The target is a pentapeptide repeat-containing protein from Streptomyces: MRTRRPAGLRAVAVGLAAAACMLGTPALSAAATLSSAPTSPPRAATQPPANADHIAMLKRSVGEWNNWRKAHPGVRPALSGADFYHGDLRRADLSGADLRGANLSGADLQGADLSGADLSGGLLVEADLTQADLTHTNLSGAYLSGARLGGAKLGCRDNAVCKG

The starting binder is a nanobody: EVQLVESGGGLVQAGGSLGLSCSASGLTIRNNNMGWYRQAPGKQREFVARILPNGYIMYADTVKGRFTISRDNAKNTVYLQMNSLKPEDTAVYYCSSLSSSVKKYWGQGTLVTVSS

Predicted starting complex, target first:
């Protein structure tokens, strides 16, 4: 039984816009609103939602990326909204990554570790997730039309593909 | 032939609002993943907002609460309403589409400049 809200999750409301929300629970209520400071720091300069250096490193080489992940286990990859269209991401260590809204359509993710990643709102049209680890992956609102899932670990959540 | 044509860009004062349109031809927006990206000078193109065929909407954290994506399937047009604009929203804004056959298209872009 799913414990999340229906497809189309995330209260992405127009008028709000939601000053309100996110992920996770009523969604957290409102709002998640939380608008927690992070989305609009009071007077600080804008903080980008993704880290351009993380994106560039992964695009250069999965091997370099994986070595960097081993050397920096406390750093969460900040890849939200990143465009990996048709990317070669085989065996990439994307565990725990923030991939919200990323475009992975047509990407080769064979054997990738996506365990615990947040792929909410992501595009994975015809992505190759064969043998990928999707344990605890958040797929709320993700669009996986045509994705290949042979041998994948499907302990993910909030998407029909997770039931197996 | 697929074309995505953005319009509505321009100069606006910080705190102001601007509405962008993307007219599509050669594809049906109802059946496509439609979105907006932006690229500031010297930076990588970044995701702004997306609307899926089933109506699911996703925003980048930096615009959530300020920007609204919508579409008019009868006019085959996608919109981005931008409110509470900040100088860091200055960028060329691109309409994008992604089909179920993984065909991706971009518009020509429209410049939005937010002056302080």
């Amino acid at each position: 039984m799913r414990t999340r809200r229906p497809a189309g999750l995330r209260a992405v409301a127009v008028g709000l816009a939601a000053a309100a929300c996110m992920l996770g629970t009523p969604a957290l209520s409102a709002a998640a609103t939380l608008s927690s400071a992070p989305t609009s720091p009071p007077r600080a300069a804008t903080q980008p939602p993704a880290n351009a250096d993380h994106i560039a490193m992964l695009k250069r080489s999965v091997g370099e990326w994986n070595n960097w992940r081993k050397a920096h286990p406390g750093v969460r990859p900040a890849l939200s909204g990143a465009d990996f269209y048709h990317g070669d991401l085989r065996r990439a260590d994307l565990s725990g990554a923030d991939l919200r809204g990323a475009n992975l359509s047509g990407a080769d993710l064979q054997g990738a570790d996506l365990s615990g990643a947040d792929l909410s709102g992501g595009l994975l049209v015809e992505a190759d997730l064969t043998q990928a680890d999707l344990t605890h992956t958040n797929l709320s609102g993700a669009y996986l039309s045509g994705a290949r899932l042979g041998g994948a670990k499907l302990g993910c959540r909030d998407n029909a593909v997770c039931k197996g | 032939e697929v074309q995505l044509v953005e319009s509505g860009g321009g100069l606006v004062q910080a705190g102001g609002s601007l509405g962008l349109s993307c007219s599509a031809s050669g594809l049906t927006i109802r059946n496509n993943n439609m979105g907006w990206y932006r690229q500031a000078p010297g930076k990588q193109r970044e995701f702004v907002a997306r609307i899926l065929p089933n109506g699911y909407i996703m925003y980048a954290d930096t615009v959530k609460g300020r920007f609204t994506i919508s579409r008019d399937n009868a006019k085959n047009t996608v919109y981005l309403q931008m409110n509470s604009l900040k100088p860091e929203d200055t960028a060329v804004y691109y309409c994008s589409s992604l089909s179920s056959s993984v065909k991706k298209y971009w518009g020509q872009g429209t410049l939005v400049t937010v002056s302080s």

The site consists mostly of target loops, with exposed backbone at Gly101, Gly121 and Gly141, packing surfaces at Tyr85, Leu123, Val125 and Tyr143, and charges at Asp83, Arg100 and Glu126. Numbering runs sequentially along each chain, without an antibody scheme.

Nothing here is measured: structures and outcomes alike are computed. Each variant carries swaps in the binder and is compared with the parent, the best design so far.

Relative to the starting parent, would arginine in place of Lys104 be expected to raise or lower binding? Lower it sharply, most likely. This CDR3 lysine forms a salt bridge with target Asp83, lies against target Tyr85 and makes a backbone hydrogen bond to it. Arginine keeps the charge, yet the variant cannot be placed reliably, so its broader tip may fit poorly.

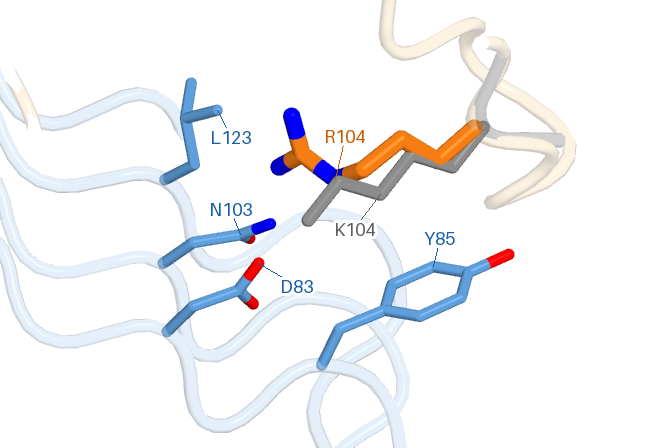
Arginine (orange) in place of Lys104 (gray), with target Asp83, Tyr85 and Asn103 (blue). These views use one predicted model apiece and draw its polar contacts as dashes; the text follows the consensus of the predictions, so the two can differ.

Does binding survive phenylalanine in place of both Leu52 and Met58, with serine in place of Tyr56? It is predicted to weaken. The original CDR2 residues cover target Tyr143, Arg100 and the site's glycines. No convincing pose emerges, and the blame cannot be divided among the swaps.

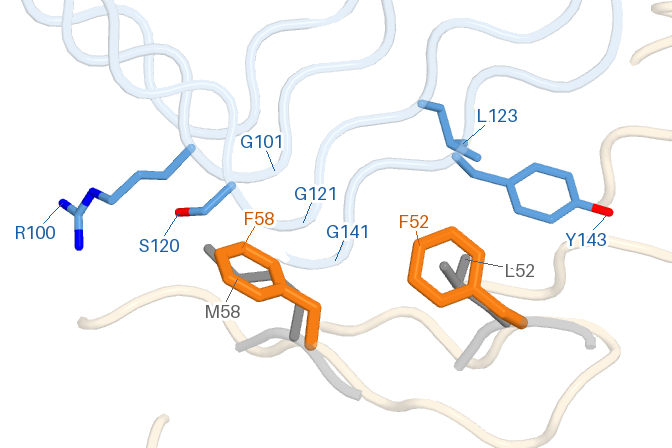
Phenylalanines in place of Leu52 and Met58, with target Arg100, Gly121 and Tyr143.

Is a variant with leucine in place of Tyr56, phenylalanine in place of Ser100 and tryptophan in place of Val102 worse than the parent? Yes, far worse in the prediction. Val102 nestles against target Tyr85, Ser105, Val125 and Glu126, while Ser100 grazes the last two. Large rings might crowd this patch, though the variant's placement is uncertain.

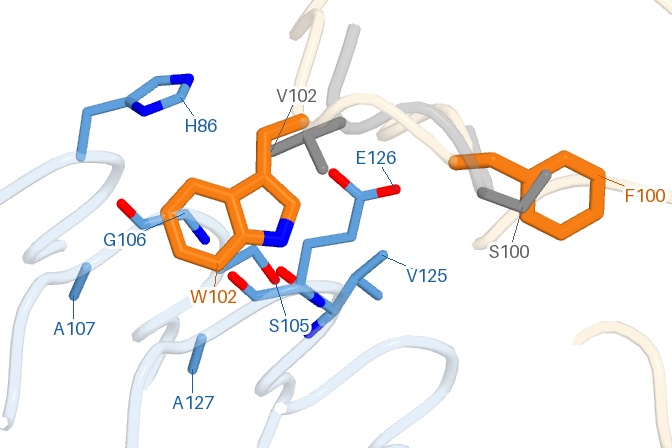
Tryptophan in place of Val102 and phenylalanine in place of Ser100, with target Ser105, Val125 and Glu126.

Is glutamate in place of Ile57, with tyrosine in place of Lys104, harmful or helpful? Harmful, as modelled. Ile57 has no lasting contact with the target, and tyrosine cannot reproduce lysine's salt bridge to target Asp83. Without a dependable pose, the cause stays open.

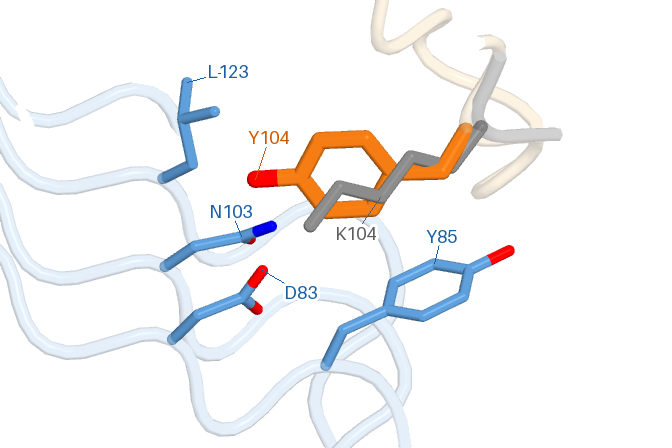
Tyrosine in place of Lys104, with target Asp83 and Tyr85.

How is binding affected by phenylalanine in place of Asn33 and isoleucine in place of Tyr56? Negatively, the prediction says. Asn33, in CDR1, rests on target Leu123 and Tyr143, and Tyr56 on target Gly121 and Gly141. A ring at 33 may be too large, but there is no trustworthy pose to check.

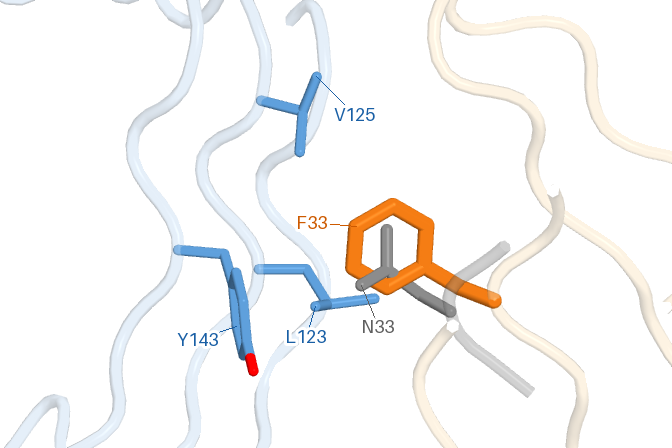
Phenylalanine in place of Asn33, with target Leu123, Val125 and Tyr143.

If a variant with serine in place of Arg30 and leucine in place of Lys103 were built, would it beat the parent? Probably not; it is expected to fall short, and its pose is unresolved. Arg30 has no steady partner and Lys103 only brushes target Tyr85, so the contacts do not explain the loss.

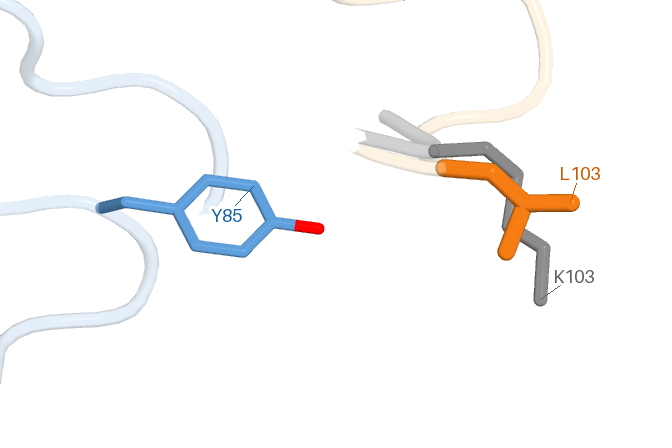
Leucine in place of Lys103, with target Tyr85.

Would glycine in place of Arg50 and alanine in place of Pro53 be expected to raise or lower binding? Lower it greatly, most likely. Arg50 hydrogen-bonds to the backbone of target Gly101 and Gly121 and leans on Leu123, while Pro53 meets target Tyr143. Glycine has no side chain to supply those bonds, which plausibly contributes to the lack of a settled pose.

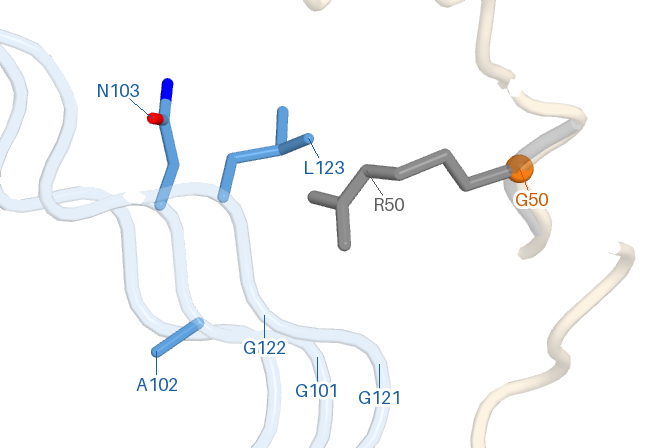
Glycine in place of Arg50, with target Gly101, Gly121 and Leu123.

Does binding stay intact with tyrosine in place of Asn33, isoleucine in place of Pro53 and leucine in place of Lys104? No, computed binding weakens, and the pose becomes unclear. The swaps add bulk where the parent meets target Tyr143 and remove the charge facing target Asp83. Either change could matter.

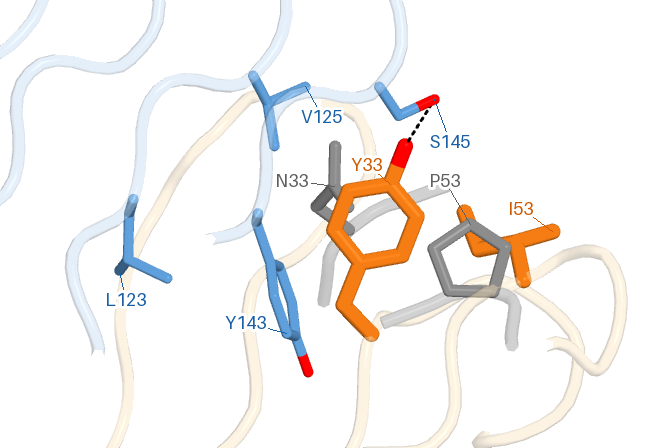
Tyrosine in place of Asn33 and isoleucine in place of Pro53, with target Leu123 and Tyr143.

Is a variant with valine in place of Asn33, arginine in place of Ser101 and alanine in place of Val102 worse than the parent? No, it is predicted to be far better, and it becomes the parent. Val33 keeps the contacts with target Leu123 and Tyr143, whose nonpolar surfaces may prefer it to an amide. As the binder shifts, Ala102 gives up packing against target Tyr85 and Ser105, but keeps the backbone hydrogen bond to Tyr85 and adds one to target His86. Arg101 only skims target Val125 and Glu126. The credit belongs to the set.

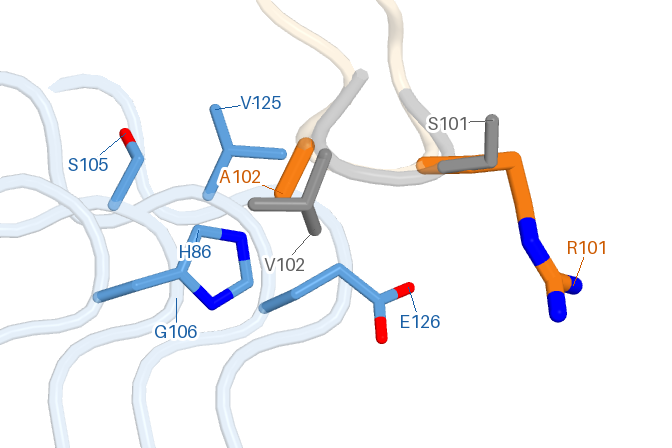
Alanine in place of Val102 and arginine in place of Ser101, with target His86, Val125 and Glu126.

Is asparagine in place of Lys104 harmful or helpful? Helpful, by prediction, and the swap is kept. The salt bridge to target Asp83 disappears, while the packing and backbone hydrogen bond with target Tyr85 remain. The binder moves, returning Tyr56 to target Gly121. The charge pair is apparently dispensable, and a compact amide may sit better here.

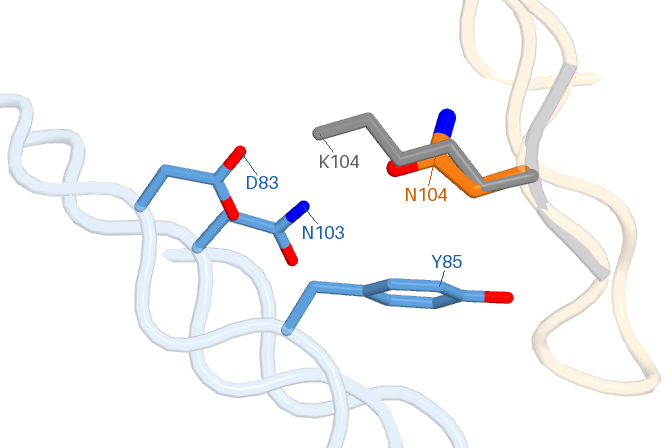
Asparagine in place of Lys104, with target Asp83, Tyr85 and Asn103.

How is binding affected by tyrosine in place of Leu52 and arginine in place of Tyr56? Positively, as computed, so both carry forward. Position 52 leaves target Tyr143 to lie against target Gly121 and hydrogen-bond to its backbone. Arg56 trades packing for a hydrogen bond to the backbone of target Gly141. Glycines leave their backbone accessible, which probably suits these polar tips. In the adjusted pose, framework Gln44 also bonds to the backbone of target Ala52, and Asn104 to target Asn103.

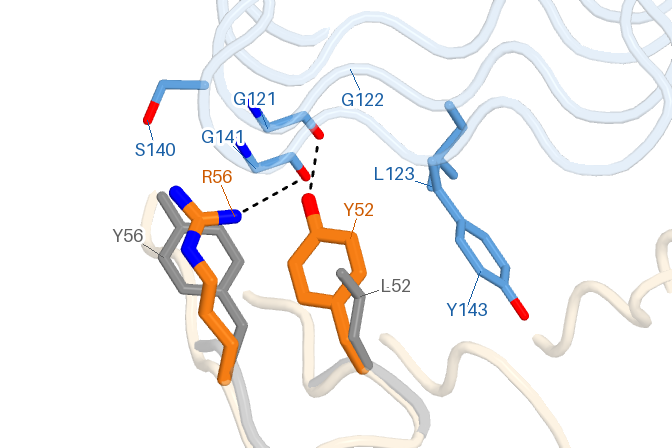
Tyrosine in place of Leu52 and arginine in place of Tyr56, with target Gly121, Gly141 and Tyr143.

Would a variant built with phenylalanine in place of Tyr52 and leucine in place of Ser100 beat this parent? Probably not; it is expected to fall far short. Lacking the hydroxyl, Phe52 loses the bond to target Gly121 and settles on target Leu123 and Tyr143. Leu100 also reaches that tyrosine, and Gln44 loses its bond. The new nonpolar contacts seem poor compensation.

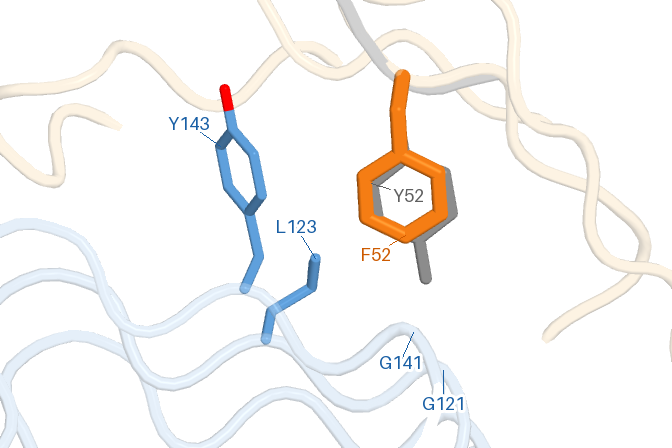
Phenylalanine in place of Tyr52, with target Gly121, Leu123 and Tyr143.

Would restoring tyrosine in place of Arg56 and serine in place of Arg101 raise or lower predicted binding? Lower it markedly, most likely. Tyr56 touches target Gly141 without hydrogen-bonding to it, and Gln44's bond goes too. Ser101 grazes the same residues as arginine, so the contacts point toward 56, although losing a positive charge near target Glu126 may also count.

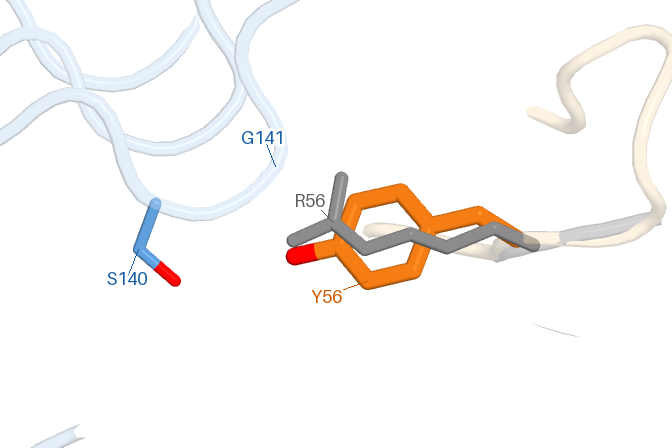
Tyrosine in place of Arg56, with target Ser140 and Gly141.

Does binding hold up with phenylalanine in place of Tyr52, glycine in place of Ala102 and glutamate in place of Asn104? No, it is predicted to weaken severely. Hydrogen bonds to target Gly121, Tyr85 and Ala52 vanish, and Gly102 scarcely reaches target Val125 and Glu126. Glu104 gains a salt bridge with target Arg5, apparently too little to offset these losses.

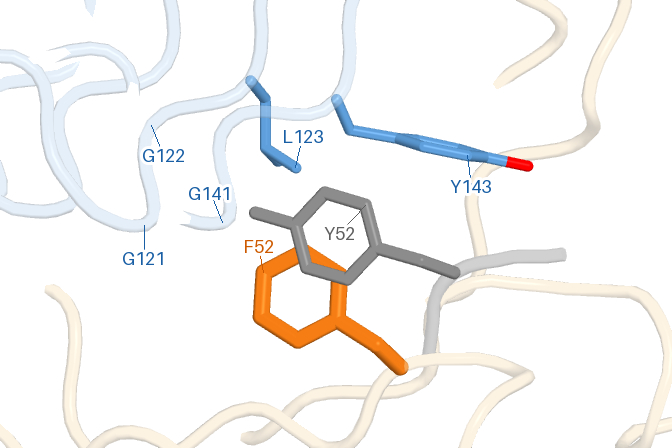
Phenylalanine in place of Tyr52, with target Gly121, Gly122, Leu123 and Tyr143.

Is the variant with phenylalanine in place of Leu98 worse than the parent? Yes, much worse as modelled, with no reliable pose. Leu98, in CDR3, fits against target Ser105, Leu123 and Val125. This lone swap keeps the position hydrophobic, suggesting that size and shape matter here.

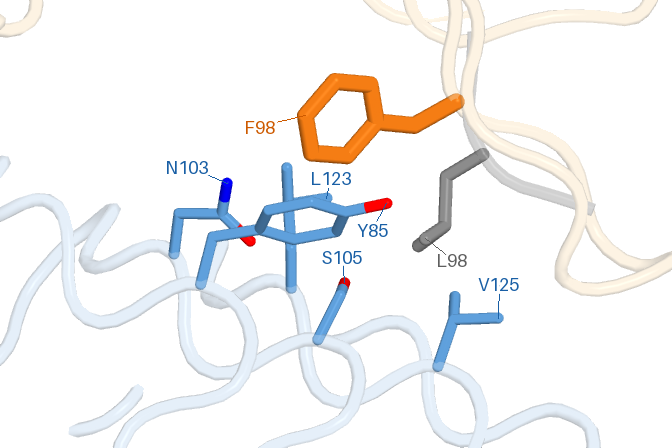
Phenylalanine in place of Leu98, with target Ser105, Leu123 and Val125.

Are leucine in place of Tyr52, proline in place of Ser99 and serine in place of Asn104 harmful or helpful together? Very harmful, the prediction suggests, and the placement is doubtful. Leucine cannot make tyrosine's bond to target Gly121, serine may not reach target Asn103, and proline could distort CDR3 near target Val125.

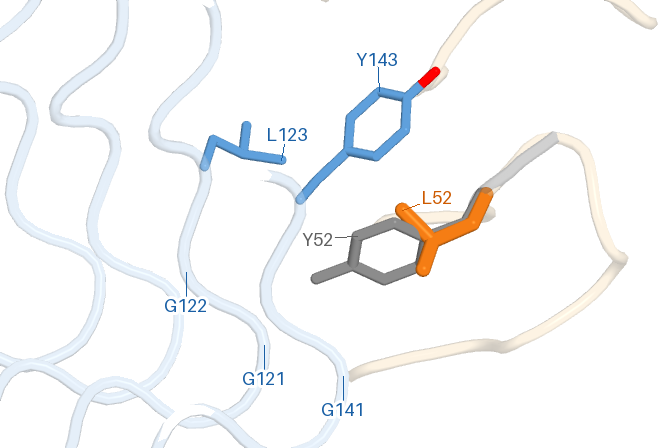
Leucine in place of Tyr52, with target Gly121, Leu123 and Tyr143.

How is binding affected by phenylalanine in place of Met58 and leucine in place of Ser100? Very negatively, as computed. Phe58 keeps methionine's contacts with target Arg100, Gly101 and Gly121 and adds Ser120, while Leu100 meets target Tyr143. But the binder shifts, losing Tyr52's packing on target Gly121 and the hydrogen bonds to target Ala52 and Asn103. The added bulk may push it out of position.

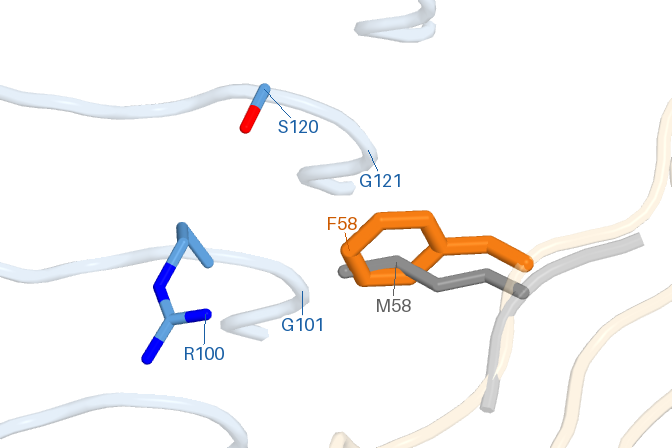
Phenylalanine in place of Met58, with target Arg100, Gly101, Ser120 and Gly121.

The best design overall carries Val33, Tyr52, Arg56, Arg101, Ala102 and Asn104. It has a confidently modelled interface and is predicted to bind far better than the start: EVQLVESGGGLVQAGGSLGLSCSASGLTIRNNVMGWYRQAPGKQREFVARIYPNGRIMYADTVKGRFTISRDNAKNTVYLQMNSLKPEDTAVYYCSSLSSRAKNYWGQGTLVTVSS

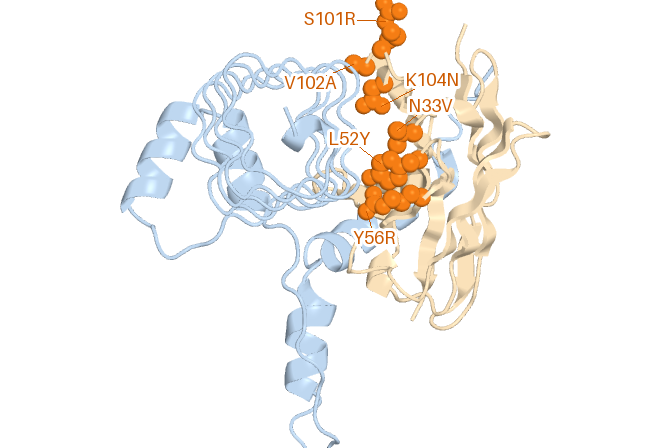
The final complex, with the target pale blue, the binder pale orange and the changed side chains as orange spheres.

What, then, does this target want from a binder? The predictions favor long hydrogen-bond donors in CDR2, with Arg50, Tyr52 and Arg56 reaching the backbone of the target's glycines. They favor modest nonpolar side chains, Val33, Pro53, Leu98 and Ala102, over target Leu123, Val125 and Tyr143, and a compact amide at 104 beside target Tyr85 and Asn103. Met58 and framework Asp61 engage target Arg100, while Gln44 and Phe47 extend the interface, though no variant tests these framework positions.

The predictions argue directly against phenylalanine at 98 and arginine at 104. Less directly, because those swaps come in combination, they discourage aromatic rings at 33 and 58, bulk at 100 and 102, and giving up Arg50, Arg56 or the hydroxyl of Tyr52.